The target was an IPT/TIG domain-containing protein from Myxococcota.

Target sequence: MLSVRAARPLLLAFLCAAPSLTACGDDDPKLKVTNLSPDKGDSDGGTYVVIKGNRFIKDGPRNAKIYFGSRQGSIVRFQSDSELIVQAPGGKPDEVVDVLVIFDPGGQLTIKKAFKFVDKDDAGMSVDDLNTSGKTKK

Starting nanobody, numbered sequentially along the chain: EVQLVESGGGLVQTGGSLRLSCTASGSISSFNFMGWYRQVPGTQYELVAGINDDGSTNYEDSVKGRFTISRDNAKNTLYLQMNSLKPEDTGMYYCAGIIKLTNPSSWGQGTQVTVSS

Predicted starting complex, target first:
Amino acid sequence: MLSVRAARPLLLAFLCAAPSLTACGDDDPKLKVTNLSPDKGDSDGGTYVVIKGNRFIKDGPRNAKIYFGSRQGSIVRFQSDSELIVQAPGGKPDEVVDVLVIFDPGGQLTIKKAFKFVDKDDAGMSVDDLNTSGKTKK
Amino acid sequence: EVQLVESGGGLVQTGGSLRLSCTASGSISSFNFMGWYRQVPGTQYELVAGINDDGSTNYEDSVKGRFTISRDNAKNTLYLQMNSLKPEDTGMYYCAGIIKLTNPSSWGQGTQVTVSS
């Protein structure tokens, strides 16, 4: 195949100096949260959510707490420096909430209107009619 | 408060091996995450290797394939097996961890690793 491609220099990958976004430090080296997935979960709670970000563990271990609106979720695992696995609590159906992560050390970080509680299969029974026989509006 | 005490550091030649140990004063099963950090001159800690309560691991790229983190819950001890050591592995190594729920992180006092040419 093309041997020309084997000559790729790796220098330019560190071109933080491009248009001085003041953003050389902004790209990676500090604690942040960027998004989460999935952005919806069962209003009965229990949805596993991956919080994405940076510097979760590389600078030292951190304690973390997470809130979905006013309700506390659970930290499951610091999966990597960029992924934090959490479990969402229950909430009001159709409510869209902010997700707040509080790191110690590190401070608090918020993803605005990031998560929606939903009633799964409330209008129709699904094969996942897990704990209640489709009358989940109780 | 859970206390962490490191041991096993020392002087070793390039290409040699060391095994670091970190003994906890309480059950290590209470830790959501434990890891070994080394201090870069000029004050920054960098994660060398970490292990979660489910056994999954994280390694710094420069140590992958050479270092292995493990734990022994019965002995309340975290280990770092360091093979094929290089001079750039020289540093103060700290055991640290996060206890589940609301507890703050715990840090040991450190053990020195010096790798000579």

All structures and binding changes came from a model's prediction of each variant's interface, not from measurement.

The first mutant, S56F in CDR2, ranked about level with the starting design, which remained the reference. Ser56 had only grazed target Arg77 and Gln79. Although the pose shifted, the phenylalanine likewise only brushed target Gln79 and Ser80, so the larger ring apparently found little surface to bury.

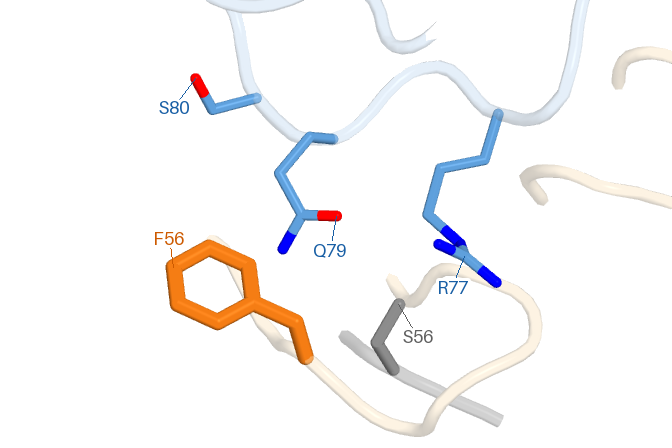
S56F is shown with the old side chain in gray, the new one in orange, and target Arg77, Gln79 and Ser80 in blue. The close-ups each come from a single predicted structure, whose polar contacts are dashed; the discussion ignores those that don't recur across predictions.

The CDR3 mutation A96G was predicted to destabilize the complex and was dropped. Ala96 had rested against target Pro61, and with glycine the binder could not be placed reliably. Removing the methyl group probably cost a close nonpolar contact and may also have loosened the base of the loop.

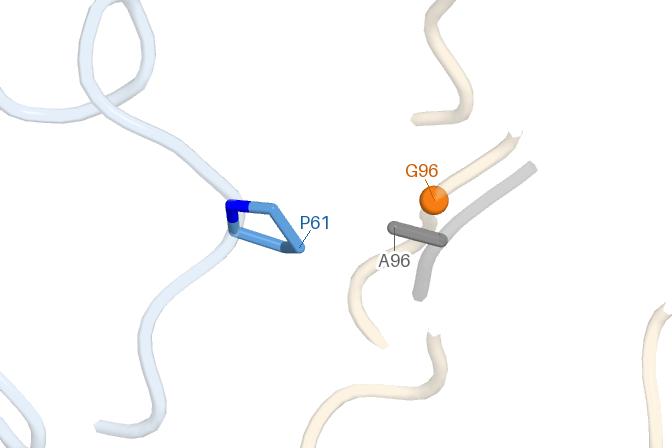
A96G is shown beside target Pro61.

Combining D54G in CDR2 with I98P in CDR3 left the mutant far behind in the prediction. Asp54 had formed a salt bridge with target Arg77, while Ile98 had lain against target Pro61, Arg62 and Phe78. No dependable pose emerged. Both substitutions alter backbone flexibility as well as side-chain contacts, and their effects could not be separated.

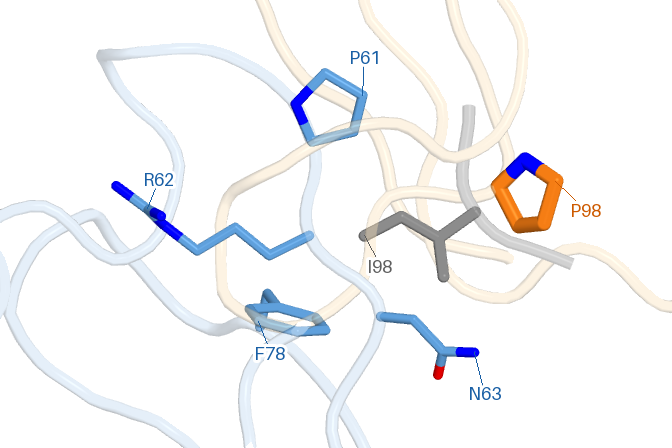
I98P is overlaid on the reference pose with target Pro61, Arg62, Asn63 and Phe78.

A mutant carrying F33V, D53E and I98Y ranked far worse. In the reference, Phe33 of CDR1 covered target Ile57 and Pro61, Ile98 shared that proline, and Asp53 of CDR2 scarcely reached target Arg77. Shrinking one nonpolar side chain while enlarging another may have spoiled the fit around the proline, but the modelled complex was too uncertain to show this.

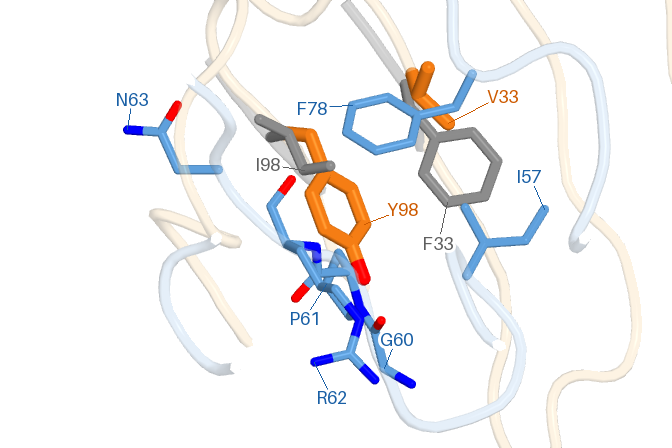
F33V and I98Y are overlaid on the reference pose with target Ile57, Gly60, Pro61, Arg62, Asn63 and Phe78.

Together, N32Y, I98N and S105P were predicted to stabilize the complex, and this mutant became the reference. In CDR1, Tyr32 gave up the asparagine's hydrogen bond to the backbone of target Val76 for a glancing contact with Ile75. In CDR3, Asn98 hydrogen-bonded to the backbone of target Arg62. Where Ser105 had contacted only target Pro61, the proline also reached Arg62 and the target's own Pro105. Framework Glu46 lost both its salt bridge to target Arg55 and its proximity to the like-charged Asp59. The new hydrogen bond and broader proline contact plausibly helped, although no mutation was isolated.

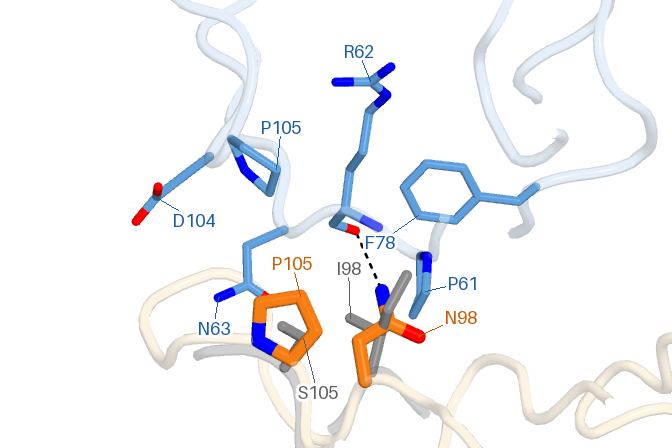
I98N and S105P are shown with target Pro61, Arg62, Asn63, Phe78, Asp104 and Pro105.

On this background, P105K ranked worse. The lysine kept the proline's packing partners and added a salt bridge to target Asp104 and a backbone hydrogen bond to target Asn63. Elsewhere, however, binder Asn58 lost its hydrogen bond to the backbone of target Gln79, and binder Leu101 no longer lay against target Ile75. Proline, which was retained, may have been worth more as a constraint on loop shape than the added polar contacts were.

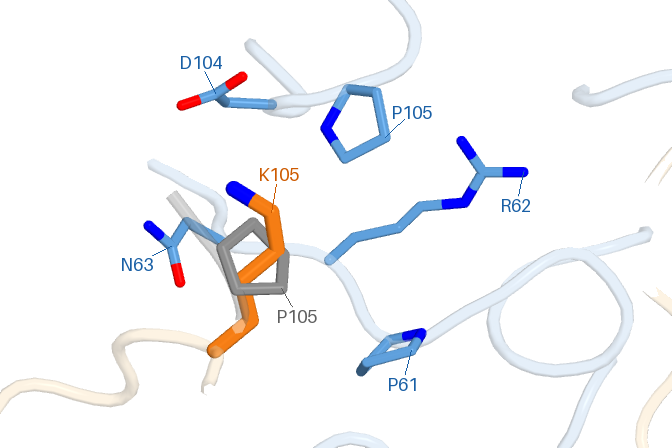
P105K is shown with target Pro61, Arg62, Asn63, Asp104 and Pro105.

The pair N52K and N103I was predicted to destabilize the complex greatly. Asn52 in CDR2 had leaned on target Arg77 and hydrogen-bonded to the backbone of Phe78, while Asn103 in CDR3 had bonded through its own backbone to target Asn63. The mutant had no reliable pose. A longer, positive side chain beside the arginine was a plausible cause, but the isoleucine could also have contributed.

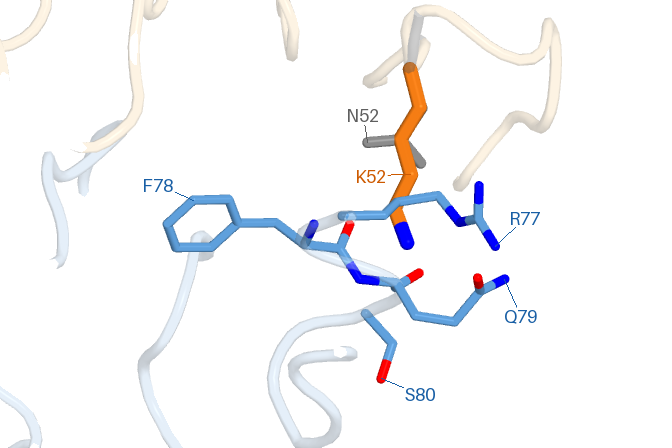
N52K is overlaid on the reference pose with target Arg77, Phe78, Gln79 and Ser80.

With T102P in CDR3, the design came out ahead in the prediction and became the reference. Threonine and proline both made only marginal contact with target Asn63, so direct contacts did not explain the gain. Binder Tyr32 now settled against target Ile75 and Phe78, while binder Leu101 lost its packing against that isoleucine. The proline may have acted indirectly by reshaping or stiffening the loop.

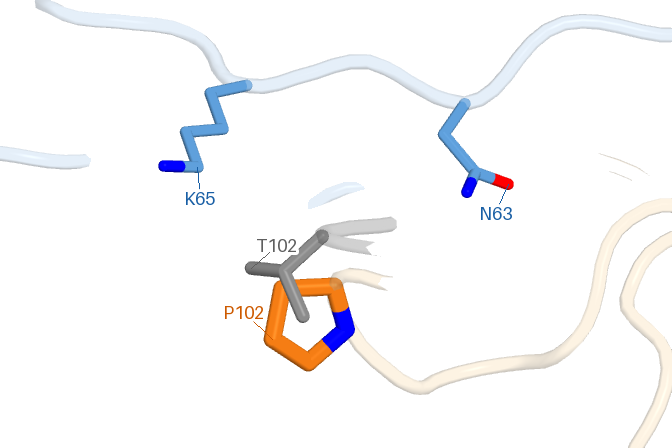
T102P is shown with target Asn63 and Lys65.

Introducing Y32S, I99D and P105D produced a far worse ranking and no trustworthy pose. The mutations removed the aromatic ring from target Ile75 and Phe78 and the proline ring from target Pro61, Arg62 and Pro105. Binder Ile99 had merely skimmed target Asn63. Small polar or acidic groups were probably poor substitutes for the rings, though the loss could not be assigned to one site.

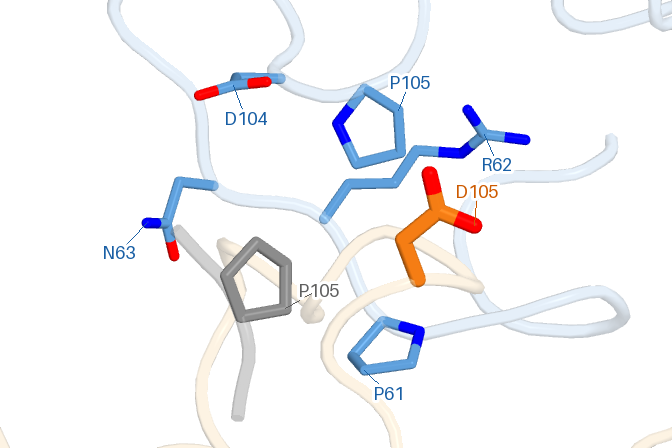
P105D is overlaid on the reference pose with target Pro61, Arg62, Asn63, Asp104 and Pro105.

The mutant with Y32V, N52D and G97A fell far behind in the prediction and adopted a different pose. Val32 only brushed target Ile75 and Val76. Asp52 formed a salt bridge with target Arg77 but lacked the asparagine's hydrogen bond to the Phe78 backbone. Ala97 made no consistent contact, whereas the glycine had grazed target Pro61. The new charge pair evidently did not compensate for the other changes.

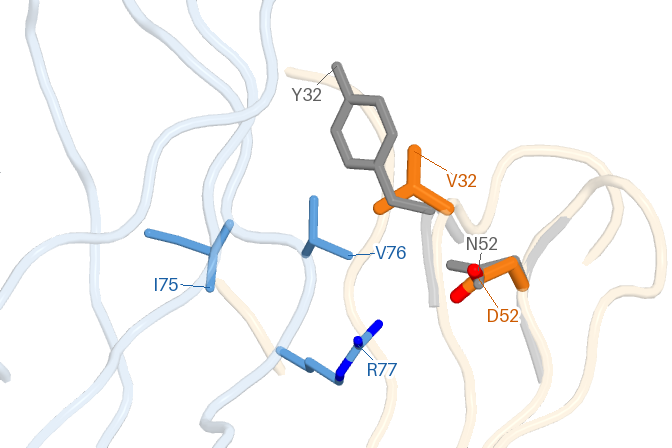
Y32V and N52D are shown with target Ile75, Val76 and Arg77, with the reference binder overlaid on the mutant's pose.

N103Y alone left the ranking essentially unchanged and was not carried forward. The tyrosine preserved the hydrogen bond to target Asn63. Because that bond came from the binder's main chain, it apparently did not require an asparagine side chain.

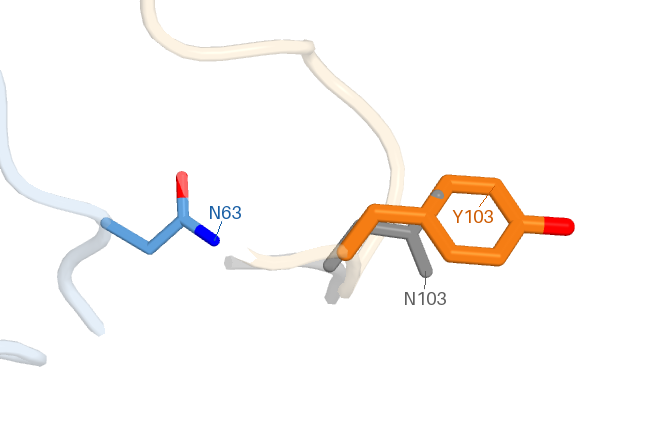
N103Y is shown beside target Asn63.

The single mutation Y32E was predicted to destabilize the complex severely. Tyr32 had rested on target Ile75 and Phe78, and with glutamate no convincing arrangement was found. This result isolated position 32 as important, probably because a carboxylate is costly to bury against nonpolar side chains and lacks the broad face of a ring.

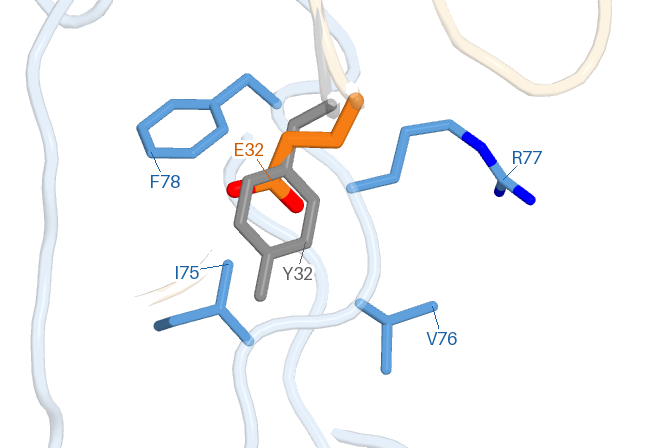
Y32E is overlaid on the reference pose with target Ile75, Val76, Arg77 and Phe78.

When A96M was paired with N103L, the mutant ranked far worse. Its pose was too uncertain to tell what became of the respective contacts with target Pro61 and Asn63. Taken with the glycine result, this suggested that the space at binder position 96 suited a methyl group and that methionine overfilled it, although the leucine may have shared responsibility.

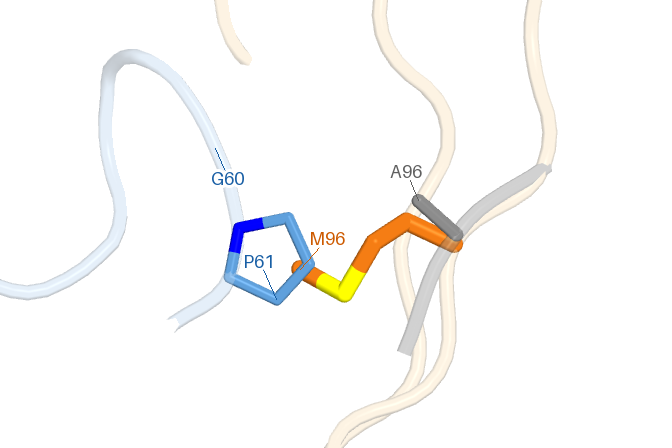
A96M is overlaid on the reference pose with target Gly60 and Pro61.

The CDR3 mutations N98Y, N103L and P105V together came out far behind in the prediction. Tyr98 kept the hydrogen bond to the backbone of target Arg62 and lay against Ile57, Pro61 and Phe78. Leu103 traded the bond to target Asn63 for packing against Ile75 and Val76, while Val105 gained a backbone bond to Asn63 but lost touch with target Pro105. The pose shifted, moving binder Tyr32 from target Ile75 toward Arg77 and the Phe78 backbone, where binder Asn52 lost its contacts. That displacement may have outweighed the new packing.

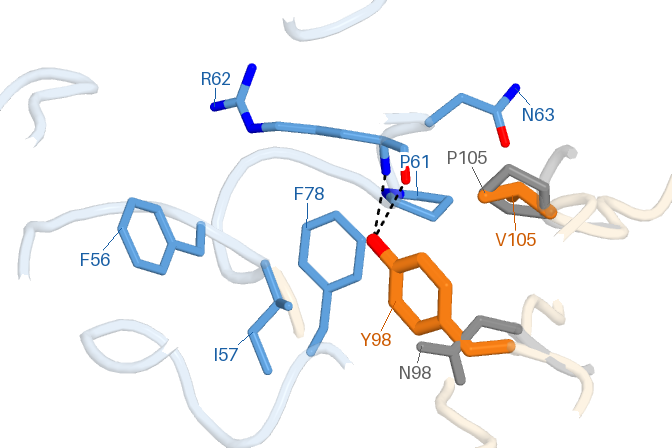
N98Y and P105V are shown with target Phe56, Ile57, Pro61, Arg62, Asn63 and Phe78, with the reference binder overlaid on the mutant's pose.

Y32F combined with D54K ranked better and became the reference. Phe32 kept the contacts with target Ile75 and Phe78 and added Val76. Lys54 still lay against target Arg77, but a like-charge pairing replaced the salt bridge, and binder Asn58 lost its hydrogen bond to target Gln79. Better nonpolar packing may have offset these costs, and the neighboring binder Asp53 formed a salt bridge with the arginine in this design. Neither mutation was tested alone.

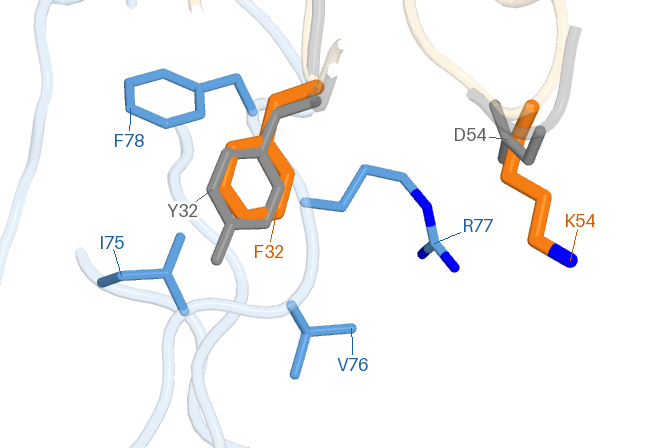
Y32F and D54K are shown with target Ile75, Val76, Arg77 and Phe78.

For D53Y, S56N and L101V together, the prediction was a strongly destabilized complex, with no reliable pose. Binder Ser56 and Leu101 had made only faint contact with target Gln79 and Asn63, respectively, whereas Asp53 had paired with target Arg77. Losing that acid was the likeliest explanation, though an unproven one, since it would leave binder Lys54 facing the arginine without the adjacent countercharge.

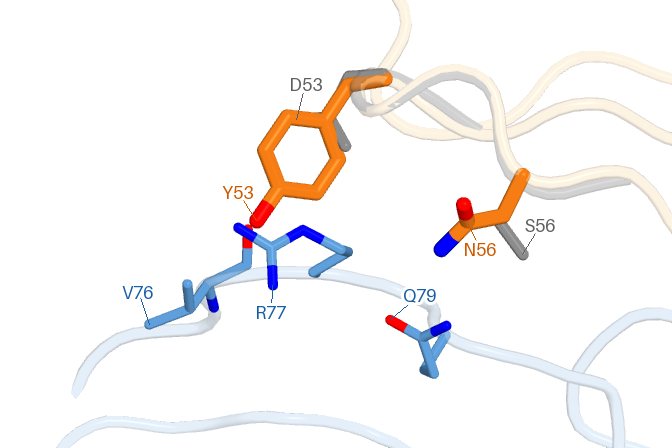
D53Y and S56N are overlaid on the reference pose with target Val76, Arg77 and Gln79.

The best design therefore carried N32F, D54K, I98N, T102P and S105P relative to the starting nanobody. It ranked far better than the start, and its interface was predicted with confidence.

Final sequence: EVQLVESGGGLVQTGGSLRLSCTASGSISSFFFMGWYRQVPGTQYELVAGINDKGSTNYEDSVKGRFTISRDNAKNTLYLQMNSLKPEDTGMYYCAGNIKLPNPPSWGQGTQVTVSS

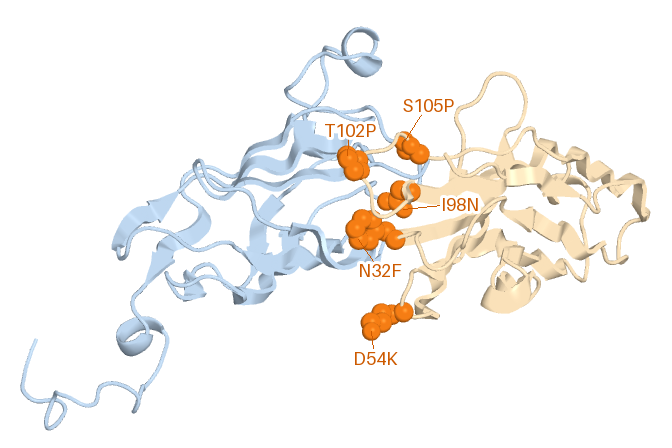
The whole final complex is shown with the target in pale blue, the binder in pale orange, and side chains that differ from the start as orange spheres.

Overall, the predictions favored a binder that closely enclosed the target loop around Pro61 and covered the strand from Ile75 to Phe78. At the loop, the preferred residues were a small Ala96, an Asn98 that hydrogen-bonded to the backbone of target Arg62, and a proline at binder position 105, with Pro102 apparently helping indirectly. Binder Phe33 and framework Tyr37, Leu47 and Trp107 lined the same loop, and the salt bridge from Glu46 to target Arg55 was present again in the final model. These framework positions were never varied.

Along the strand, the predictions favored an aromatic ring at binder position 32, Asn52 bonded to the backbone of target Phe78, and an acid in CDR2 near target Arg77. They disfavored glutamate at binder position 32, glycine at 96 and lysine at 105. Less certainly, because the evidence came from combined mutations, they also disfavored bulky residues at 96 or 98, charge at 52, and isoleucine or leucine at 103. Preserving close packing and hydrogen bonds to the target backbone generally served the predicted complex better than adding salt bridges.